Editing a minibinder against a Drexlerviridae PNKP phosphatase domain protein

The target is the polynucleotide kinase PNKP phosphatase domain-containing protein from Drexlerviridae.

Target sequence: MIYVFDIDGTIANNEHRSHLLPSSDLHLTSSWKDYNKACSGDSPIIPMIKMMNALAESSQVYIMTSRSDEVEWRTLEWLQDNDVEYDSIYMRSRHDNRKDYKIKEEWLNEISGGYKGNVVIFEDNPKVIKHLRSRGYTVMAVCEYEELPKDCESHGE

Starting binder: SARAQRQALALFNRSVVNIKKLKRSIRRLKASSDGEDREDDRRLIKVKERYIKSSIRRLRGVDAGPAVPRYLRKIKRLEQ

Here is the predicted structure of the unmutated complex.
């Protein structure tokens, strides 16, 4: 089995930095720079991390995040400080302006070789969940939103 | 059990590959840091070194059965 975890809204609570969400040019990765740089202050979602660590004892566990690789050291430090166990991490290149679900589908194809029957994805973003399910992936929605969160709306082209 | 040992060995081997990738990344960062990204590069090196240390500690706790002496030698090389 292969388990894939998002970070923002899945194992990290990012609500404290919502005031840093970009107000223009939402399709550009560079517009998210201040929002992403505040990730060091995220609080851990402890039950999700504990479940992730239990799965890592016997299975391959990947992290796939749309965070820009400009915050790679901040992200790696946060993961280590919160005792998150995983085999590999995929981060958006700071030069990549594509939609979250496009980038994540590409990475998923790389790790699965196209075989979806042993992959489970944990994700909170409704648009990513809907797209990946439409592509035949098993996706565990980690929460249900009454309204689409602002941070889920519009990163990428 | 034999199944549990095979699983532990698979996890061990994946961790070794990841540690080697981290070491290569650190060497590249040290060799070619430019001025604007130099502080971020130093932070990234420090975090990756911390990851290597904690990963090696975890590998020493893995029960590899008959392969333990071979894996202890591999761990020693990774610590260098």
């Amino acid at each position: 089995m292969i388990y894939v975890f998002d970070i923002d809204g899945t194992i990290a609570n990012n609500e404290h930095r919502s005031h840093l969400l970009p107000s223009s040019d939402l399709h550009l990765t560079s517009s998210w720079k201040d929002y992403n740089k505040a990730c060091s202050g995220d609080s851990p979602i402890i039950p999700m991390i504990k479940m992730m660590n239990a799965l890592a004892e016997s299975s391959q566990v990947y992290i796939m995040t749309s965070r820009s690789d400009e915050v790679e050291w901040r992200t790696l430090e946060w993961l280590q400080d919160n005792d998150v166990e995983y085999d590999s991490i995929y981060m958006r290149s700071r030069h990549d302006n594509r939609k979250d679900y496009k980038i994540k589908e590409e990475w998923l194809n790389e790790i699965s070789g196209g075989y979806k029957g042993n992959v489970v994805i944990f994700e909170d973003n409704p648009k990513v969940i809907k797209h990946l399910r439409s592509r035949g992936y098993t996706v565990m929605a980690v929460c249900e939103y009454e309204e689409l969160p602002k941070d889920c709306e519009s990163h990428g082209e | 059990s034999a199944r549990a040992q095979r699983q532990a060995l698979a996890l061990f081997n994946r961790s070794v590959v990841n540690i080697k990738k981290l070491k290569r990344s650190i060497r590249r960062l040290k060799a070619s840091s430019d001025g604007e990204d130099r502080e971020d590069d130093r932070r990234l090196i420090k975090v990756k070194e911390r990851y290597i240390k904690s990963s090696i500690r975890r590998l020493r706790g893995v029960d590899a059965g008959p392969a333990v002496p071979r894996y202890l030698r591999k761990i020693k090389r990774l610590e260098q």

All the structures and binding effects here are computed, and it would take experiments to confirm them.

1. We begin with the binder edits Leu11→Phe, Tyr51→Phe and Ser54→Pro. Tyr51 rests against target Leu76, Gln80 and Tyr86, hydrogen-bonding to Tyr86 and the Leu76 backbone; Leu11 and Ser54 only graze the target. This mutant is predicted to bind far less strongly than the starting design. No reliable bound arrangement emerges. Proline may disrupt the binder's second helix, though we cannot separate that from the other edits.

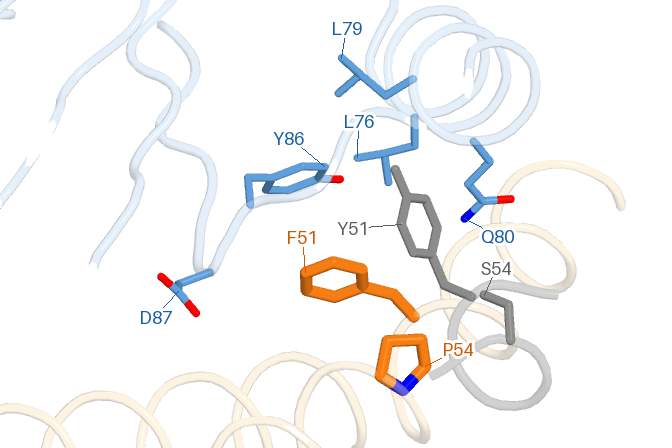
Tyr51→Phe and Ser54→Pro, with old side chains in gray, new ones in orange, and target Leu76, Gln80 and Tyr86 in blue. Only one of the repeated predictions is pictured each time, with dashes for its possible hydrogen bonds; a bond that most other predictions lack is treated as absent in the text.

2. From the same start, we try Ala10→Lys, Ser25→Thr and Tyr51→Ile. Of the old residues, only Tyr51 keeps steady contact with the target. With these edits, the modelled association seems to improve, and this becomes the best design so far. Ile51 lies against target Leu76 and Gln80 without the tyrosine's hydrogen bonds, so a smaller hydrophobic side chain apparently suffices. Lys10 and Thr25 find no lasting partner, and the contacts do not single out a cause.

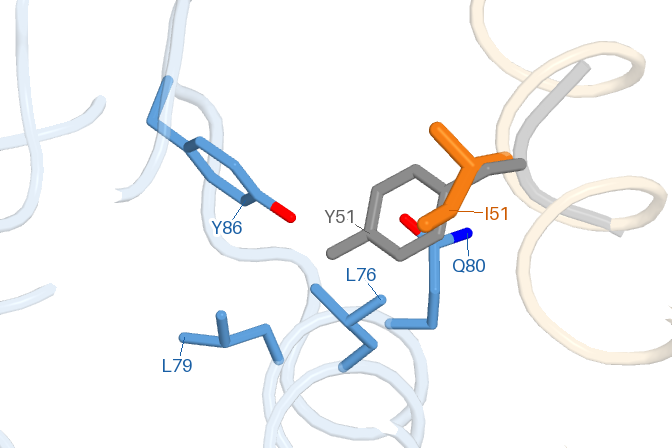
Tyr51→Ile beside target Leu76, Leu79, Gln80 and Tyr86.

3. Now take Arg14→Met, Leu44→Phe and Ile51→His. Arg14 touches target Gln60 and Asp87, Leu44 sits against target Glu72 and Trp73, and Ile51 meets target Leu76 and Gln80. In the presence of these edits, predicted binding appears greatly diminished. The binder cannot be placed with confidence, perhaps because three points of contact change at once.

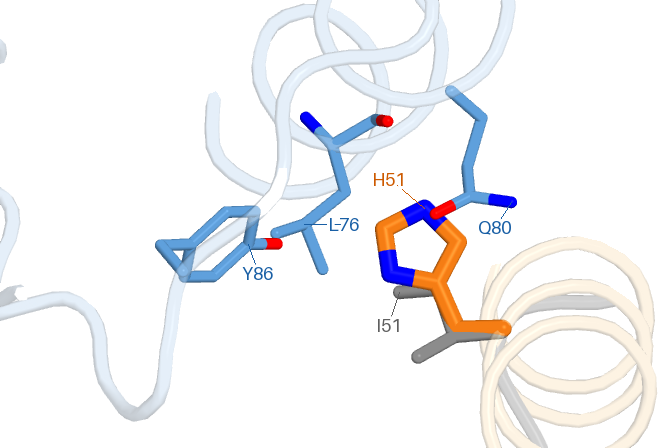
Ile51→His near target Leu76, Gln80 and Tyr86, with the mutant laid onto the earlier pose.

4. Next come Asn13→Gln, Ile26→Lys and Arg43→Lys. Arg43 leans on target Trp73, while the other two have no regular partner. The mutant is predicted to bind more strongly than the best design so far, and we carry it forward. Lys43 stays on Trp73, and Gln13 brushes target Gln60. The binder also shifts, so that its Lys10 forms a salt bridge with target Asp87 and hydrogen-bonds to the target backbone at Ala56 and Ser59. That anchoring may explain the gain, whichever edit brings it about.

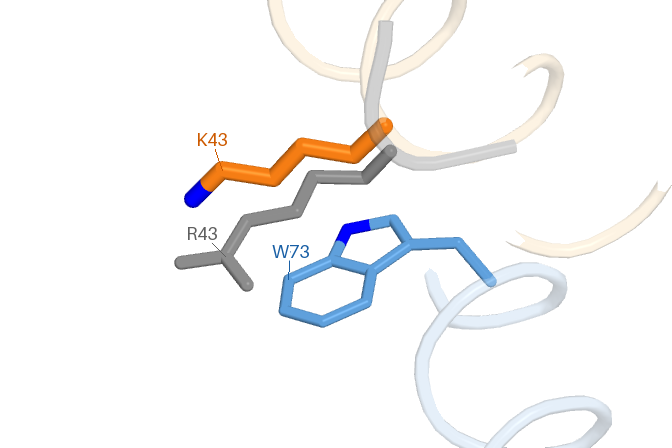
Arg43→Lys beside target Trp73.

5. What about Lys10→Ala, Gln13→Asn and Lys43→Arg? These restore starting residues at the three contact points we just saw. The computed association seems to deteriorate. Arg43 still meets target Trp73, but Asn13 has no steady contact and Ala10 only skims target Asp87. The loss of lysine's charge and hydrogen bonds is a plausible cause.

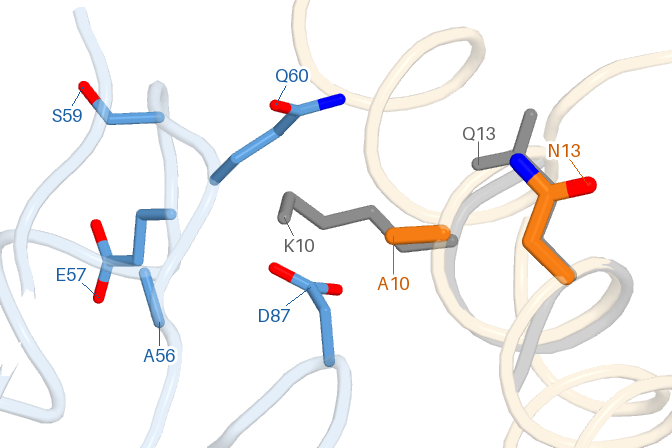
Lys10→Ala and Gln13→Asn near target Ala56, Ser59, Gln60 and Asp87.

6. Here we combine Lys10→Ala, Arg14→Lys and Asp40→Ser. Lys10 and Arg14 share target Asp87; Arg14 also pairs with target Glu85 and hydrogen-bonds to the Tyr86 backbone. Asp40 lies against target Trp73. Predicted binding appears diminished. Lys14 keeps the backbone bond but neither salt bridge, while Ala10 and Ser40 hardly reach the target. Arginine's broad guanidinium group may serve several partners better than lysine's single amine.

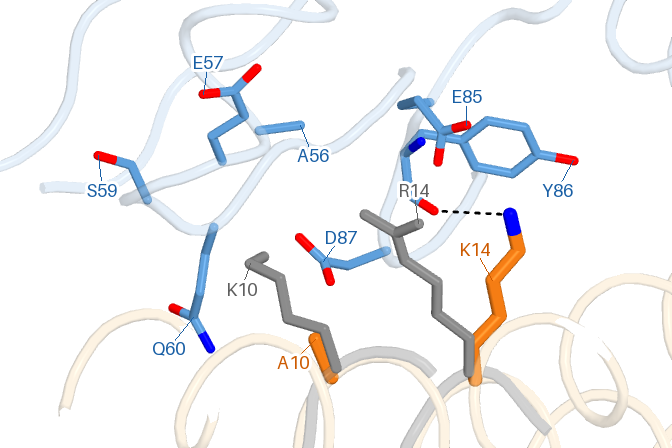
Arg14→Lys and Lys10→Ala near target Ala56, Ser59, Glu85, Tyr86 and Asp87.

7. Consider Asn in place of Gln13 again, in the combination Gln13→Asn, Leu44→Phe and Ser54→Thr. Leu44 nestles against target Glu72 and Trp73, while Gln13 and Ser54 brush target Gln60 and Gln80, respectively. This mutant is expected to bind far less strongly than the best design so far. Phe44 adds contact with target Leu76, and Thr54 hydrogen-bonds to Gln80. But two salt bridges disappear: binder Arg14 to target Asp87, and binder Asp37 to target Arg94. The bulkier ring may disturb the fit elsewhere.

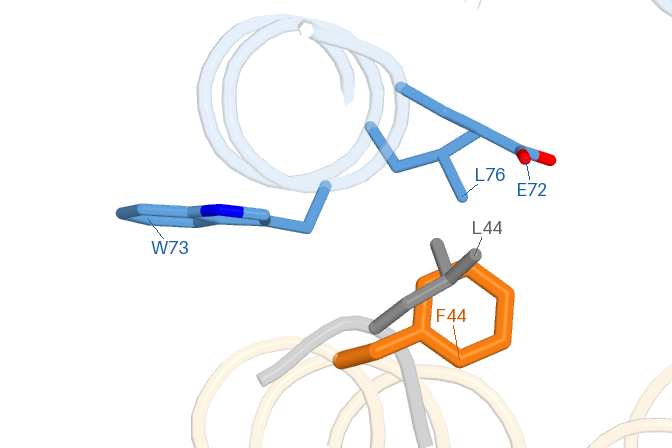
Leu44→Phe beside target Glu72, Trp73 and Leu76.

8. We turn to Leu9→Lys, Ser33→Thr and Glu79→Leu, in the binder's first helix, a loop and the third helix. None of the old residues steadily touches the target. The predicted association seems to hold, and we leave the design as it was. The new residues make no lasting contact either, which probably explains the tolerance.

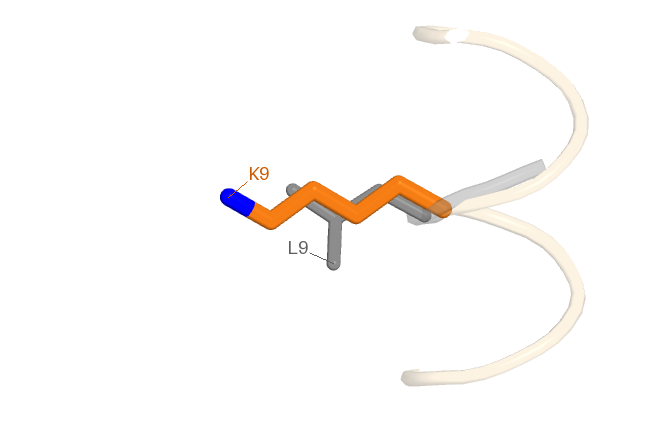
Leu9→Lys, with no target residue close enough to draw.

9. This mutant carries Lys10→Ala, Lys26→Ile and Lys74→Arg. Only Lys10 engages the target, at Ala56, Ser59 and Asp87. With these edits present, computed binding appears diminished. Ala10 loses those contacts, the binder shifts, and its Arg14 gives up target Glu85 and the Tyr86 backbone bond while gaining Gln60. Lys10 may therefore help hold the first helix in position, although the other edits could contribute.

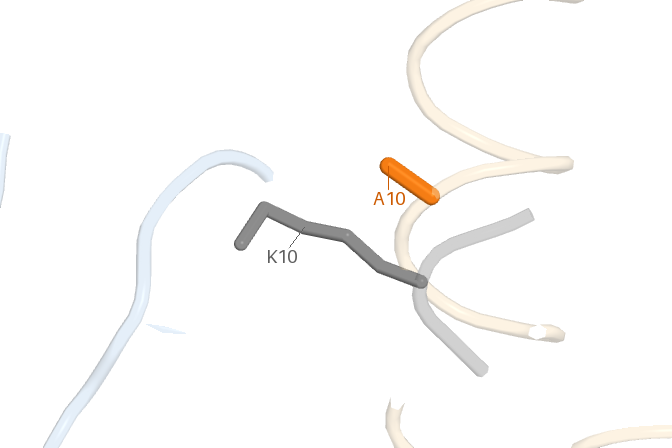
Lys10→Ala, with the old binder laid onto the new pose and no target residue close enough to draw.

10. Now we try Val17→Lys, Leu44→Phe and Val47→Tyr. Val17 grazes target Ser88, while Leu44 and Val47 cover a target helix at Glu72, Trp73, Leu76 and Glu77. The modelled association seems to deteriorate sharply. There is no trustworthy complex to inspect, but two large rings a helical turn apart could well crowd this surface.

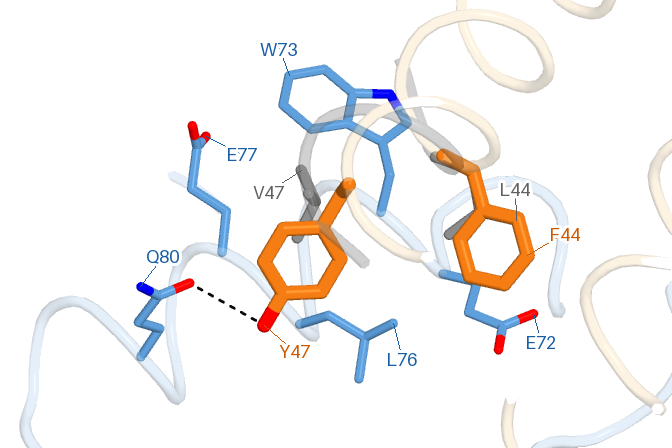
Val47→Tyr and Leu44→Phe near target Glu72, Trp73, Leu76 and Glu77.

11. Take Arg3→His with Leu44→Met. Arg3 just reaches target Glu57, and Leu44 rests on target Glu72 and Trp73. The mutant is predicted to bind less strongly than the best design so far. His3 settles against Glu57 and Met44 keeps leucine's partners, yet binder Asp37 loses its salt bridge to target Arg94, and binder Arg14 fits less closely against target Asp87. Methionine's different shape might subtly change how the helices sit.

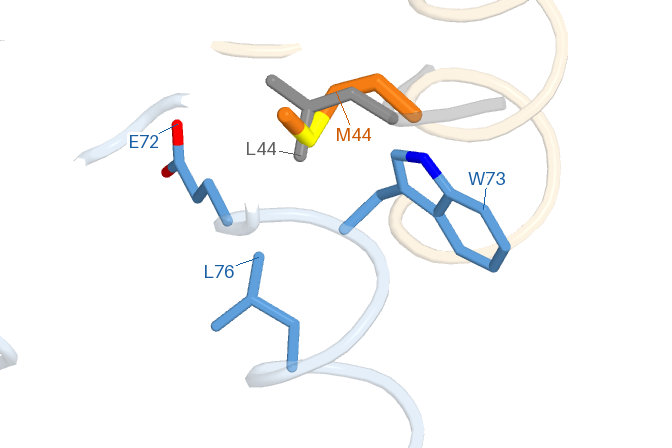
Leu44→Met beside target Glu72, Trp73 and Leu76.

12. Next are Arg14→Met, Asp40→Phe and Leu44→Asn. Arg14 holds the target's Glu85–Asp87 loop, and the other two both contact target Trp73. Predicted binding appears diminished. Phe40 now meets target Glu70 and Arg94, and Asn44 hydrogen-bonds to the Trp73 backbone. Those additions probably cannot make up for uncharged Met14, which forms neither of arginine's salt bridges.

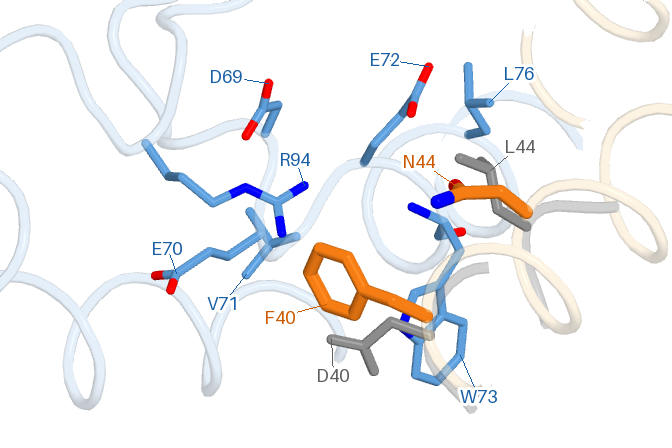
Leu44→Asn and Asp40→Phe near target Glu70, Glu72, Trp73 and Arg94.

13. Here Arg3→Lys accompanies Leu44→Met, again changing the light touch on target Glu57 and the packing against target Glu72 and Trp73. This mutant is computed to bind less strongly than the best design so far. Lys3 gains a salt bridge to Glu57, but the bridges to target Asp87 and Arg94 go. Both Met44 mutants lose the Arg94 bridge, which casts suspicion on the shared edit without isolating it.

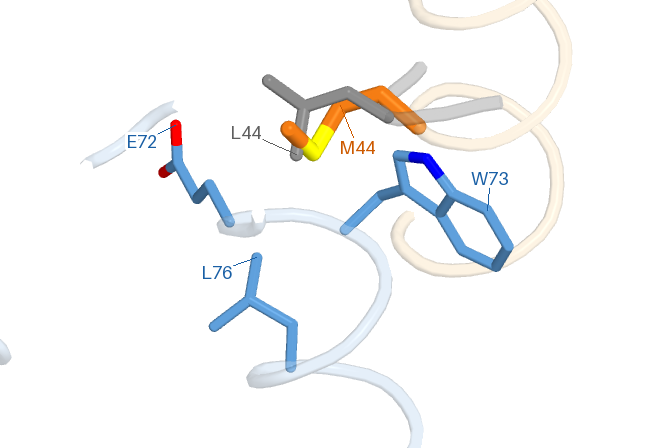
Leu44→Met with target Glu72, Trp73 and Leu76 around it.

14. Suppose we make Lys10→Ile, Arg14→Tyr and Lys43→Phe. Lys10 and Arg14 both pair with target Asp87, and Lys43 lies along target Trp73. The predicted association seems to deteriorate greatly. No dependable binding arrangement is found. Removing both positive charges that face the target's acidic loop is a likely contributor.

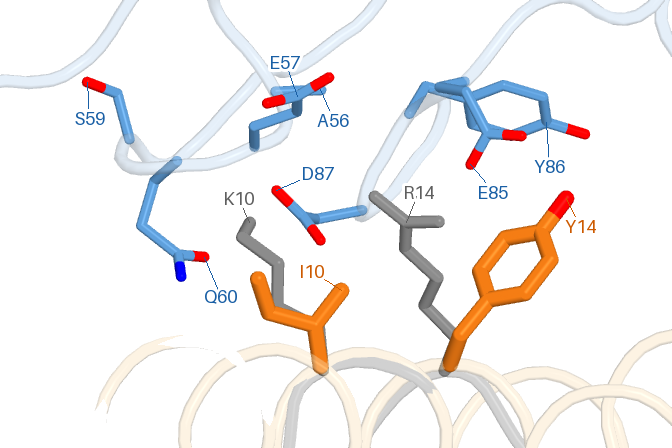
Arg14→Tyr and Lys10→Ile near target Ala56, Ser59, Glu85 and Asp87, with the mutant laid onto the earlier pose.

15. We move to Lys48→Leu and Ser55→Leu, in the second helix. Lys48 forms a salt bridge with target Glu72 and touches target Leu76; Ser55 has no steady partner. In the presence of these edits, predicted binding appears enhanced, making this the best design so far. Leu48 only brushes Leu76, and Leu55 makes no lasting contact, but binder Lys21 takes over the bridge to Glu72. Leucine may also stabilize the helix; the contacts alone do not explain the gain.

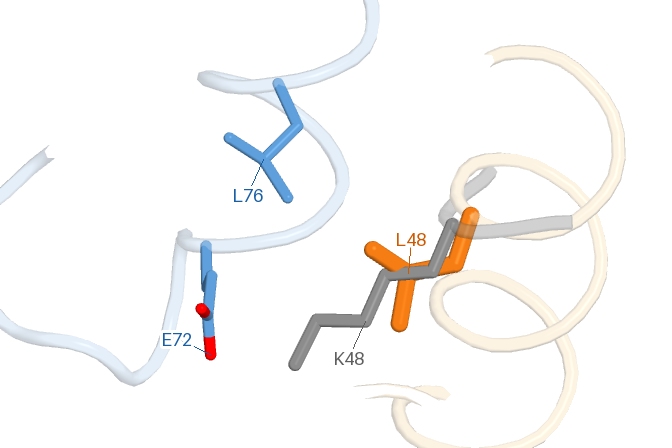
Lys48→Leu beside target Glu72 and Leu76.

16. On that design we test Arg3→Ile, Leu44→Ile and Arg50→Gln. Arg3 now pairs with target Glu57, Leu44 has its usual partners, and Arg50 pairs with target Asp81 while leaning on Gln80. The mutant is predicted to bind less strongly than the best design so far. Ile44 still touches target Glu72 and Trp73, but Ile3 and Gln50 lose contact, so the two missing salt bridges are a likely reason.

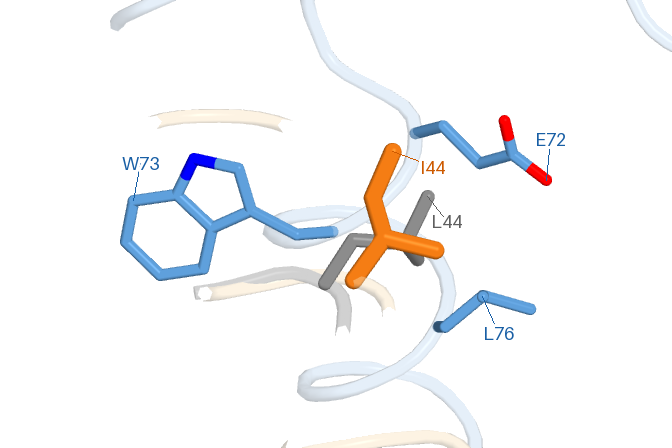
Leu44→Ile beside target Glu72, Trp73 and Leu76.

17. Now come Arg14→Leu, Arg50→Phe and Arg58→Asp. Between them, these arginines pair with target Asp81, Glu85 and Asp87. The computed association seems to deteriorate severely. Leu14 still touches Asp87 and Phe50 touches target Gln80, but all three positions lose their salt bridges, and Asp58 may be repelled by Glu85. Packing alone seems a poor substitute for complementary charge here.

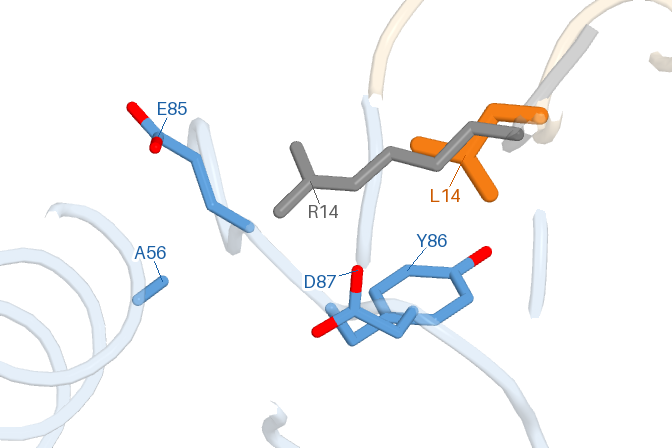
Arg14→Leu near target Ala56, Glu85, Tyr86 and Asp87.

18. Consider Leu9→Ala, Leu48→Lys and Ile51→Thr. Leu9 has no regular partner, Leu48 skims target Leu76, and Ile51 rests on target Gln80. Modelled binding appears diminished. Thr51 hydrogen-bonds to Gln80, and Lys48 reclaims target Glu72 from binder Lys21, while binder Glu36 loses target Lys33. The new polar contacts may not repay the cost of shedding water and losing other bridges.

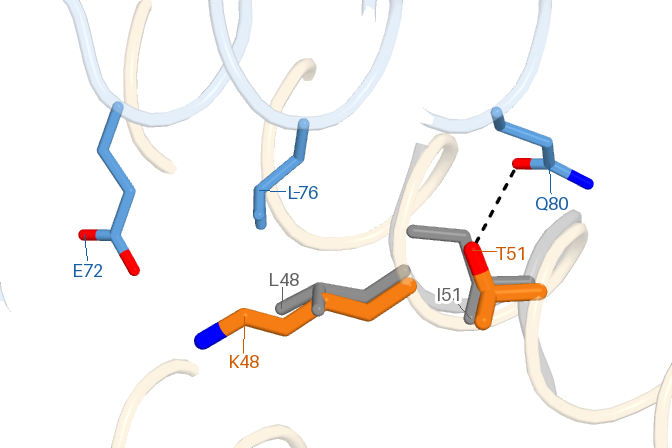
Leu48→Lys and Ile51→Thr beside target Glu72, Leu76 and Gln80.

19. This mutant combines Lys10→Ala, Lys26→Ile and Ile51→Phe. Lys10 holds target Ala56, Ser59 and Asp87, Lys26 has no steady contact, and Ile51 meets target Gln80. It is predicted to bind far less strongly than the best design so far. Phe51 reaches target Tyr86 instead, Ala10 loses contact, and the binder shifts, breaking its bridges from Arg3 to target Glu57 and from Arg14 to target Glu85. The ninth mutant shares the first two edits and shifts with similar contact changes, so the ring may be compounding their effect.

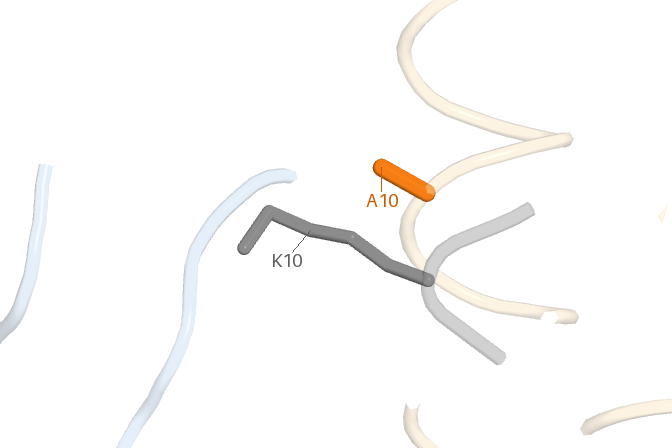
Lys10→Ala, with the old binder overlaid on the new pose and no target residue near enough to show.

The best design overall is the fifteenth mutant, which is predicted to bind far more strongly than the start and has a confidently modelled interface. It carries Ala10→Lys, Asn13→Gln, Ser25→Thr, Ile26→Lys, Arg43→Lys, Lys48→Leu, Tyr51→Ile and Ser55→Leu.

Final binder: SARAQRQALKLFQRSVVNIKKLKRTKRRLKASSDGEDREDDRKLIKVLERIIKSLIRRLRGVDAGPAVPRYLRKIKRLEQ

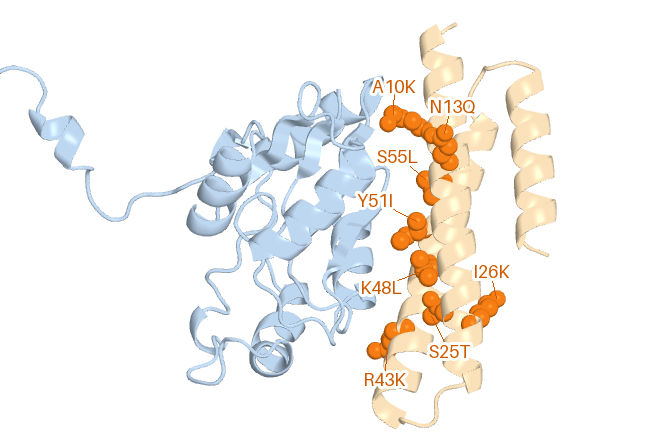
The whole final complex, with the target in pale blue, the binder in pale orange, and side chains that differ from the start as orange spheres.

So what does this target want? Since the edits always come in groups, our reading of each position is an inference. The predictions favor long, positively charged side chains facing its acidic surface, above all binder Lys10 and Arg14, which share target Asp87 and also bond to the target backbone. Binder Arg3, Lys21, Arg50 and Arg58 extend the pattern to target Glu57, Glu72, Asp81 and Glu85, respectively. Where the target is positive, at Lys33, Lys37 and Arg94, the binder answers with Glu36 and Asp37.

Along the target helix from Glu72 to Gln80, the predictions favor modest, branched hydrophobic residues: binder Leu44, Val47 and Ile51, with binder Asp40 and Lys43 helping to cover target Trp73. They argue against aromatic rings at those three hydrophobic positions, any of the tested replacements for Leu44, proline within the second helix, and removal of the positive charges at positions 10 and 14. And they favor judging the whole interface, because a new contact at the edited residue can come with lost salt bridges elsewhere.